Q: The target is a STAS domain-containing protein from an unclassified Helicobacter: MAHIEISQTPKNEPFIRCVGKVKTDDEFLEFKEKIRPTIQALKNTNGDKTIFIFLIDSYPISLPMIGYLLKLKENDGLDLKLYTNSIKLFGFFQTLELNEKIEISIKNL

The starting nanobody, numbered sequentially along its chain, is: EVQLVESGGGLVQAGGSLRLSCVASGISVETSILAWYRQPPGNERDWVATITRRNTIYADSVKGRFTVSRDNAKNTLYLQMNSLEPEDTATYYCWDLKYDIWGQGTLVTVSS

Computed backbone of the complex, before any changes:
């Protein structure tokens, strides 16, 4: 089960750290439930809707998890920015052509 | 409303071929990220293949035997299965990544 920590940047932008893998449907639902208040608060904000998610040691990653991230960006209108420390996860995003839809960058711990 | 409907399953002898179809509505097969999964009897769903606009990737167990393609005019995704083995026996599903929507599945049975 991944460990999820929620904080803010100095500009009060939500910053979510997801440490570990989200593999099962139950783990994915738990991830969604843990970040739901942050997502709902951001959706209700007028103006800047920037949110950061740092996927730490999160490869392999479940496809439903990736789909949810895409929905946050495209359907919920959030300015979603992804970081990962995993070269494999970054490459997987390139293979799925998700880098054309969601900003993702490699970031060391 | 997004819907996916699989068809083309049936009984086939080992070494044979079968083509499955997945008709989509509410999404475009040309631009969506779609996948085939299968669920062998009594087992969990296994990933088979994923198709994006320009790429297709396959599970090692089906690489070289299965091919995913699409017909954009019919908004239909295909799974061509060749050199079928009894281990390929499963209910096959198509799945949309963004909406997390499954079809109802189509059963493939490969006999010895």
């Amino acid at each position: 089960m991944a460990h999820i920590e929620i904080s803010q940047t100095p500009k009060n932008e939500p910053f979510i750290r997801c440490v570990g893998k989200v593999k099962t449907d139950d783990e994915f639902l738990e991830f969604k439930e843990k970040i739901r208040p942050t997502i709902q608060a951001l959706k209700n904000t007028n103006g800047d809707k920037t949110i950061f998610i740092f996927l730490i040691d999160s490869y392999p990653i479940s496809l439903p998890m990736i789909g949810y991230l895409l929905k946050l960006k495209e359907n919920d209108g959030l300015d979603l920015k992804l970081y990962t420390n995993s070269i494999k996860l970054f490459g997987f995003f390139q293979t799925l052509e998700l880098n054309e839809k969601i900003e993702i960058s490699i970031k060391n711990l | 409303e997004v819907q996916l409907v699989e068809s083309g399953g049936g009984l086939v002898q080992a070494g044979g071929s079968l083509r499955l179809s997945c008709v989509a509505s509410g999404i475009s097969v040309e631009t969506s990220i779609l996948a085939w999964y299968r669920q062998p009897p009594g087992n969990e769903r296994d990933w088979v293949a994923t198709i994006t606009r320009r790429n297709t990737i396959y599970a090692d167990s089906v690489k070289g035997r299965f091919t995913v393609s699409r017909d954009n005019a019919k908004n239909t995704l295909y799974l061509q299965m060749n050199s079928l083995e009894p281990e390929d026996t499963a209910t096959y599903y198509c799945w949309d990544l963004k909406y997390d929507i499954w079809g109802q599945g189509t059963l493939v049975t490969v006999s010895s």

All structures and binding outcomes here are computed, not measured.

What happens when the binder's Arg54, in CDR2, is mutated to Tyr?

A: The modelled interface deteriorates sharply, and no reliable pose emerges. Arg54 forms salt bridges with the target's Glu97 and Glu100, so losing its positive charge probably hurts. The starting design remains the running best.

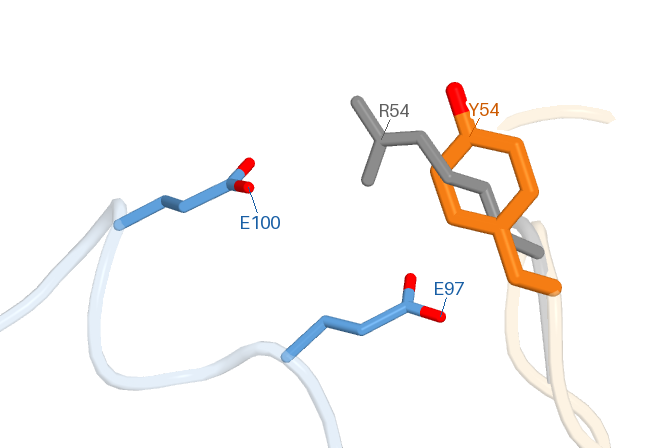
Arg54 to Tyr near target Glu97 and Glu100, with the old side chain gray, the new one orange and target residues blue. Each close-up shows one of several predicted models, with close polar atoms joined by dashes; the description keeps to bonds found in a majority of the models.

Q: And Thr52 to Ile, in the same loop?

A: This is computed to be highly unfavorable. Thr52 rests against the target's Leu96 and hydrogen-bonds to its Glu97, whereas the mutant cannot be placed with confidence. Ile lacks the hydroxyl that this spot seems to need.

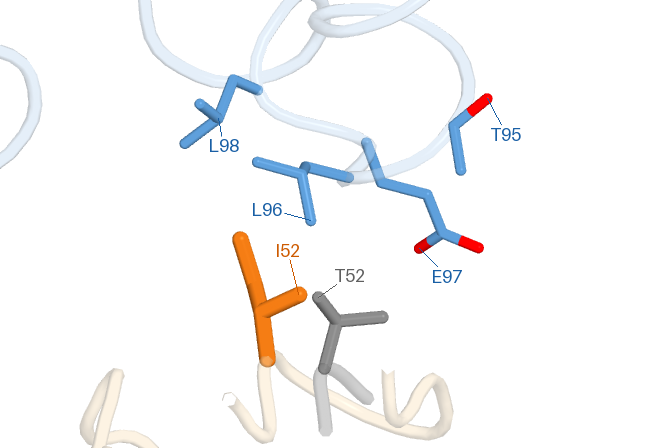
Thr52 to Ile, with target Thr95, Leu96, Glu97 and Leu98.

Q: What does Tyr99 to Phe do in CDR3?

A: The modelled interface improves greatly, making this the running best. Tyr99 only grazes the target's Asn75, but Phe packs against both Lys71 and Asn75. The binder's Lys98 also gains packing and a hydrogen bond with Asn75. Removing the hydroxyl may let the loop settle closer to this helix.

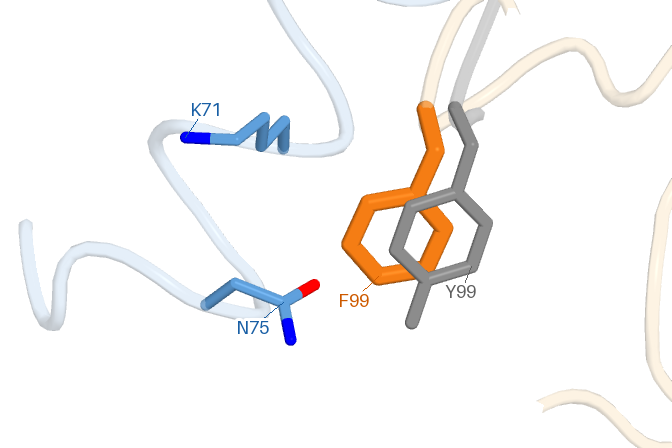
Tyr99 to Phe, with target Lys71 and Asn75.

Q: With Phe99 in place, how does Ile57 to Leu fare in CDR2?

A: Predicted binding is about the same, so Ile stays. It brushes the target's Thr95 and Leu96, while Leu packs against Thr95. Either hydrophobic shape appears acceptable here.

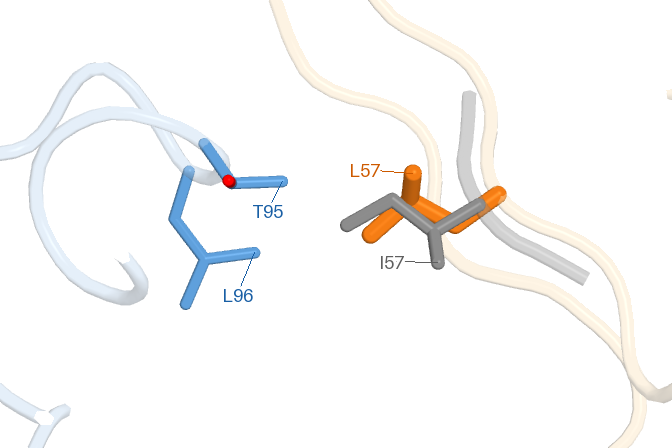
Ile57 to Leu, with target Thr95 and Leu96.

Q: What about Asn55 to His, also in CDR2?

A: The design underperforms in silico. Asn55 hydrogen-bonds to the backbone of the target's Thr95; His instead packs against and hydrogen-bonds to the target's Glu97. The new contacts apparently do not make up for the backbone bond.

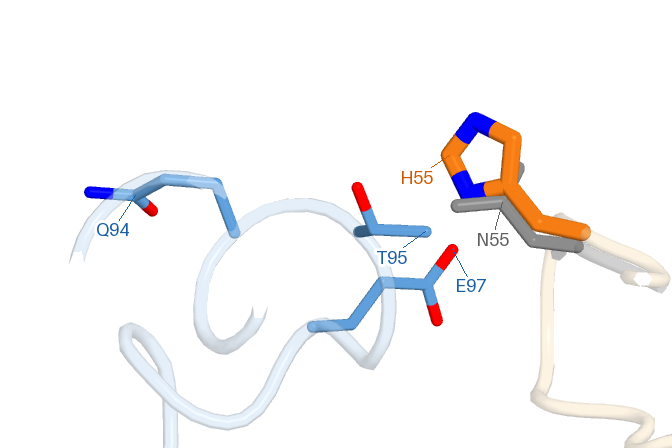
Asn55 to His, with target Gln94, Thr95 and Glu97.

Q: Suppose the binder's Leu97, in CDR3, becomes Lys?

A: That is predicted to destabilize the complex severely, leaving no dependable pose. Leu97 lies against the target's Leu63 and Gly67, a nonpolar helical surface where burying a charge is likely to be costly.

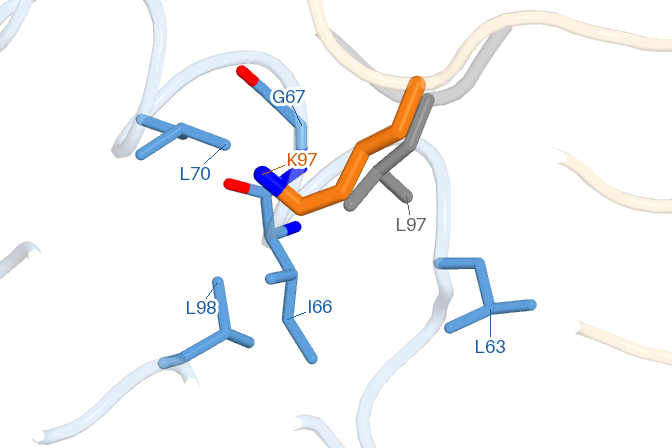
Leu97 to Lys, overlaid on the earlier pose, with target Leu63, Ile66, Gly67, Leu70 and Leu98.

Q: How about Trp95 to Val in that loop?

A: The modelled interface holds roughly level, and Trp is retained. Trp95 covers the target's Leu63 and Pro64, while Val makes no consistent contact. Other binder residues may compensate: framework Trp47 reaches Leu63, Ile57 meets the target's Phe92, and Ile33 shifts from the target's Leu98 to its Leu70.

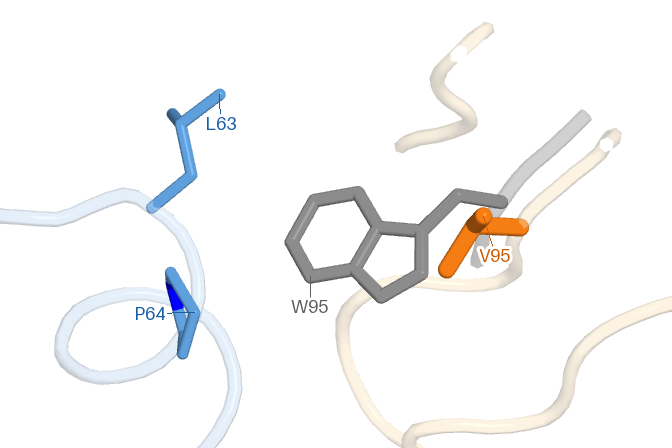
Trp95 to Val, with target Leu63 and Pro64.

Q: What comes of Asn55 to Asp?

A: The design is far less likely to bind, by the model, and has no trustworthy pose. Asp cannot donate a hydrogen bond to the target's Thr95 backbone as Asn can, and it brings negative charge near the target's Glu97. Together with His, this suggests a need for the small neutral amide.

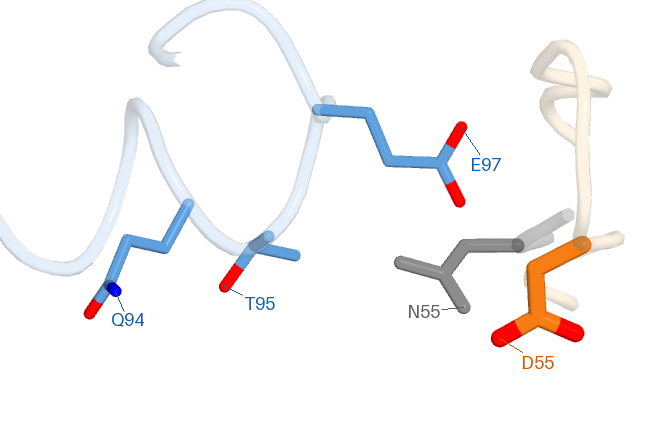
Asn55 to Asp, with target Gln94, Thr95 and Glu97.

Q: What does Arg54 to Tyr do now that Phe99 is present?

A: It is computed to be unfavorable, though less severely than before. Tyr keeps the packing and backbone hydrogen bond with the target's Glu97, and the binder's Asn55 adds a backbone bond there. Both salt bridges vanish, however, again pointing to charge. Arg stays.

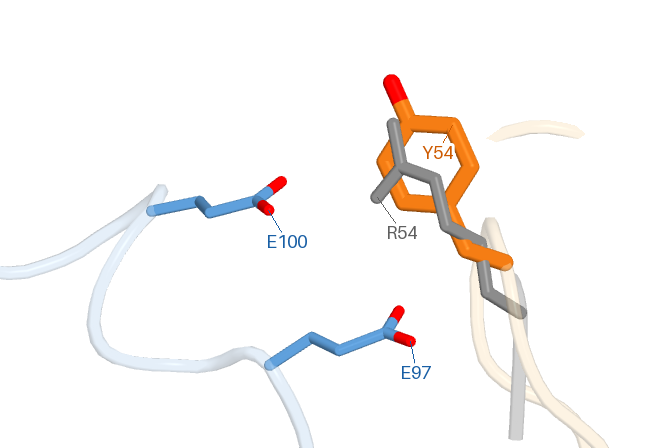
Arg54 to Tyr, with target Glu97 and Glu100.

Q: And Thr31 to Gln, in CDR1?

A: The design performs much the same in silico and is not adopted. Both residues only skim the target's Lys101, so there seems little to gain or lose.

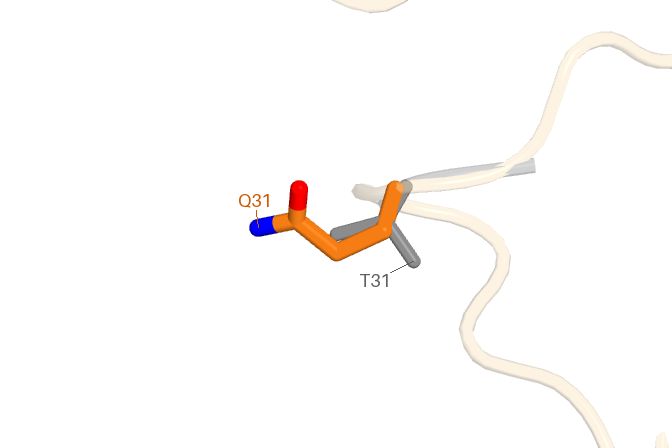
Thr31 to Gln, with no target residue close enough to draw.

Q: What if the binder's Leu97 becomes Phe?

A: The mutation is predicted to stabilize the complex and joins Phe99 in the running best. Phe keeps the contacts with the target's Leu63 and Gly67 and adds Ile66, plausibly covering the nonpolar patch more fully.

Elsewhere in the binder, Trp47 meets the target's Leu63, Thr31 gains a backbone hydrogen bond with its Lys101, and Ile33 trades the target's Leu98 for Lys101. The binder's Lys98 loses its hydrogen bond to Asn75.

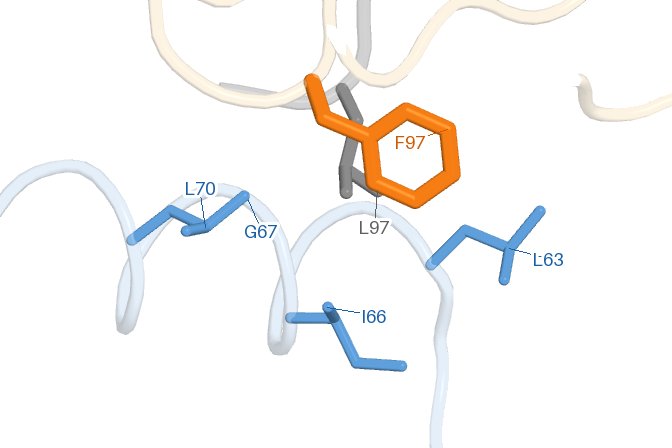
Leu97 to Phe, with target Leu63, Ile66, Gly67 and Leu70.

Q: How does that design respond to Arg53 to Leu, in CDR2?

A: The modelled interface deteriorates steeply. The backbone hydrogen bond to the target's Glu97 survives, so the local contact does not explain it. The binder's Thr31 and Ile33 lose Lys101, and Trp47 loses Leu63. Its Phe97 gains the target's Leu70 and Leu96, and Asn55 bonds to Glu97, suggesting a shifted, less favorable fit.

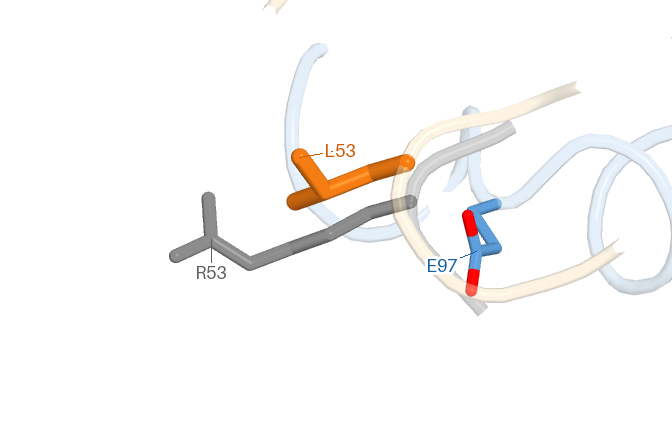
Arg53 to Leu, with target Glu97.

Q: And the binder's Phe97 to Ser?

A: Binding becomes much less likely, by the model, with no convincing pose. Small, polar Ser presumably cannot replace the ring's packing on the target's Leu63, Ile66 and Gly67. Like Lys, it seems poorly matched to this greasy surface.

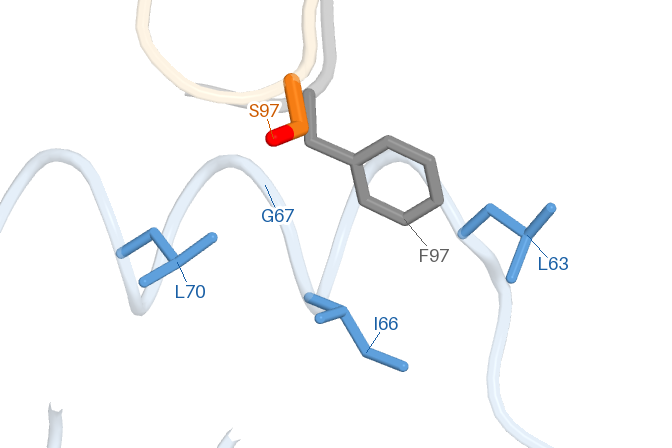
Phe97 to Ser, overlaid on the earlier pose, with target Leu63, Ile66, Gly67 and Leu70.

Q: What about Arg53 to Lys?

A: The mutation is computed to be about neutral, and Arg is kept. The backbone bond to the target's Glu97 persists. Unlike Leu, Lys preserves a long, positive side chain, which may suit the acidic neighborhood even without a salt bridge.

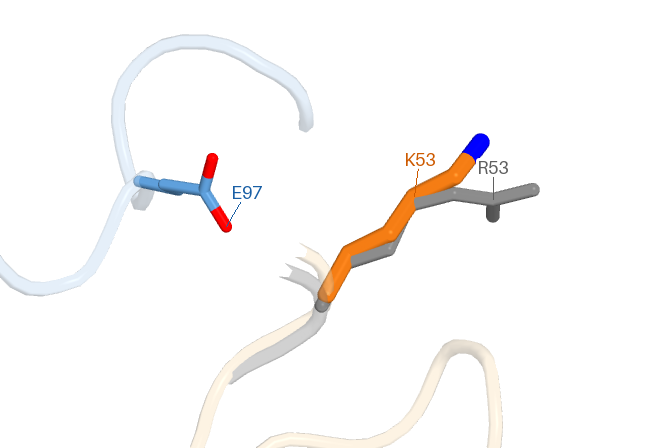
Arg53 to Lys, with target Glu97.

Q: And Arg53 to Tyr?

A: This design underperforms in silico. Tyr keeps the backbone bond and adds packing on the target's Glu97 and Lys101. The binder's Ile33, Phe97 and Asn55 gain contacts with the target's Leu98, Leu70 and Glu97, respectively. Yet the same contacts to Lys101 and Leu63 disappear as with Leu, consistent with positive charge helping to hold the arrangement.

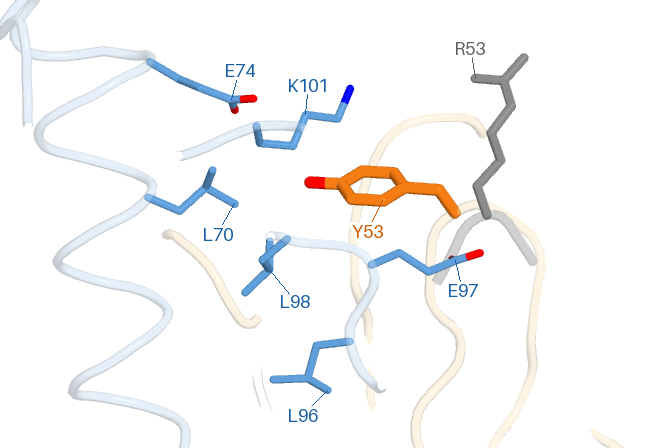
Arg53 to Tyr, with target Leu70, Glu74, Leu96, Glu97, Leu98 and Lys101.

Q: What does Ile33 to Tyr do in CDR1?

A: The modelled interface improves, and this becomes the running best. Ile33 packs on the target's Leu70 and Lys101. Tyr keeps both, adds Leu96, and hydrogen-bonds to the backbone of the target's Leu96, Glu97 and Leu98. A ring tipped with a hydroxyl seems to suit this partly polar site. The binder's Asn55 takes over packing on Glu97 from Thr52, while Thr31 loses its bond to Lys101.

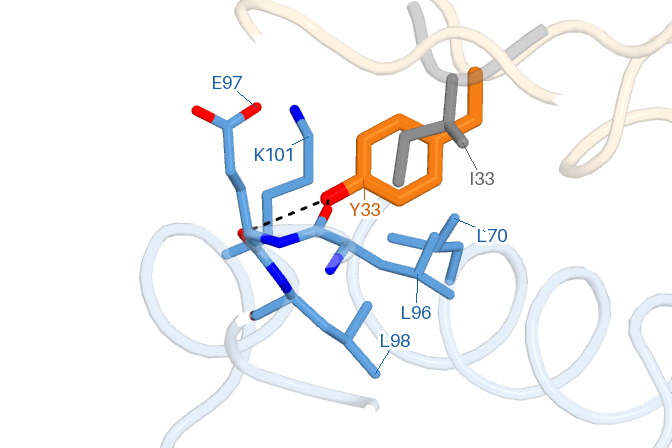
Ile33 to Tyr, with target Leu70, Leu96, Glu97, Leu98 and Lys101.

Q: With Tyr33 in place, what about Thr31 to Lys?

A: Predicted binding is essentially unchanged, so Thr remains. Lys, like Thr and Gln, scarcely reaches the target's Lys101, suggesting a peripheral side chain.

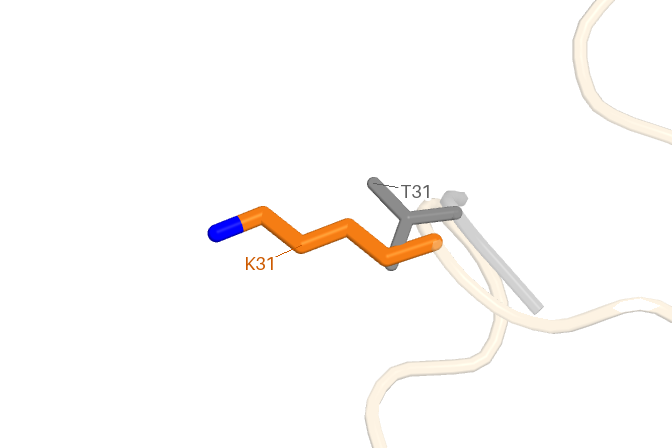
Thr31 to Lys, with no target residue close enough to draw.

Q: Which design is best overall?

A: The one combining Tyr99 to Phe, Leu97 to Phe and Ile33 to Tyr. It far outperforms the start in silico, with a confidently predicted interface: EVQLVESGGGLVQAGGSLRLSCVASGISVETSYLAWYRQPPGNERDWVATITRRNTIYADSVKGRFTVSRDNAKNTLYLQMNSLEPEDTATYYCWDFKFDIWGQGTLVTVSS

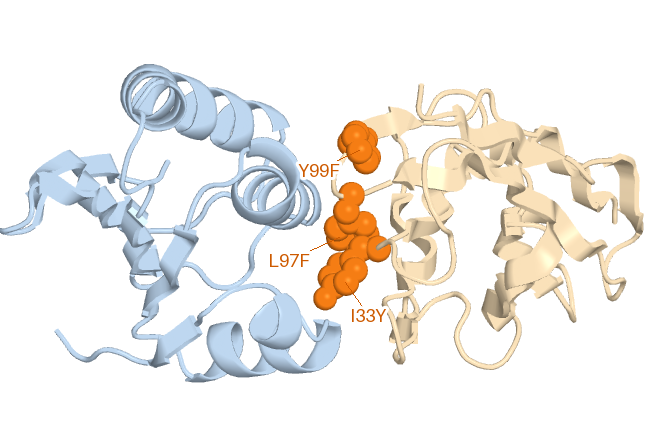
The whole final complex, with the target pale blue, the binder pale orange and the mutated side chains as orange spheres.

Q: What does this target want from a binder?

A: The predictions favor a large hydrophobic residue at binder position 97, with Phe the best tried, over the target's Leu63, Ile66 and Gly67. They favor Phe over Tyr at 99, beside the target's Asn75, and Tyr at 33, combining packing with hydrogen bonds to the target's backbone. The binder's Lys98, never varied, supplies a salt bridge to the target's Glu74.

Around the target's Thr95 and Glu97, the model prefers a polar, positive CDR2: Thr52, Arg or Lys at 53, Arg54 and Asn55. The best design shows no salt bridge from Arg54, so its role may be broader charge complementarity.

Binder positions 31, 57 and 95 tolerate the mutations tried. The predictions argue against charged or small polar residues at binder position 97, losing the hydroxyl at 52, removing positive charge at 53 or 54, and putting His or especially Asp at 55.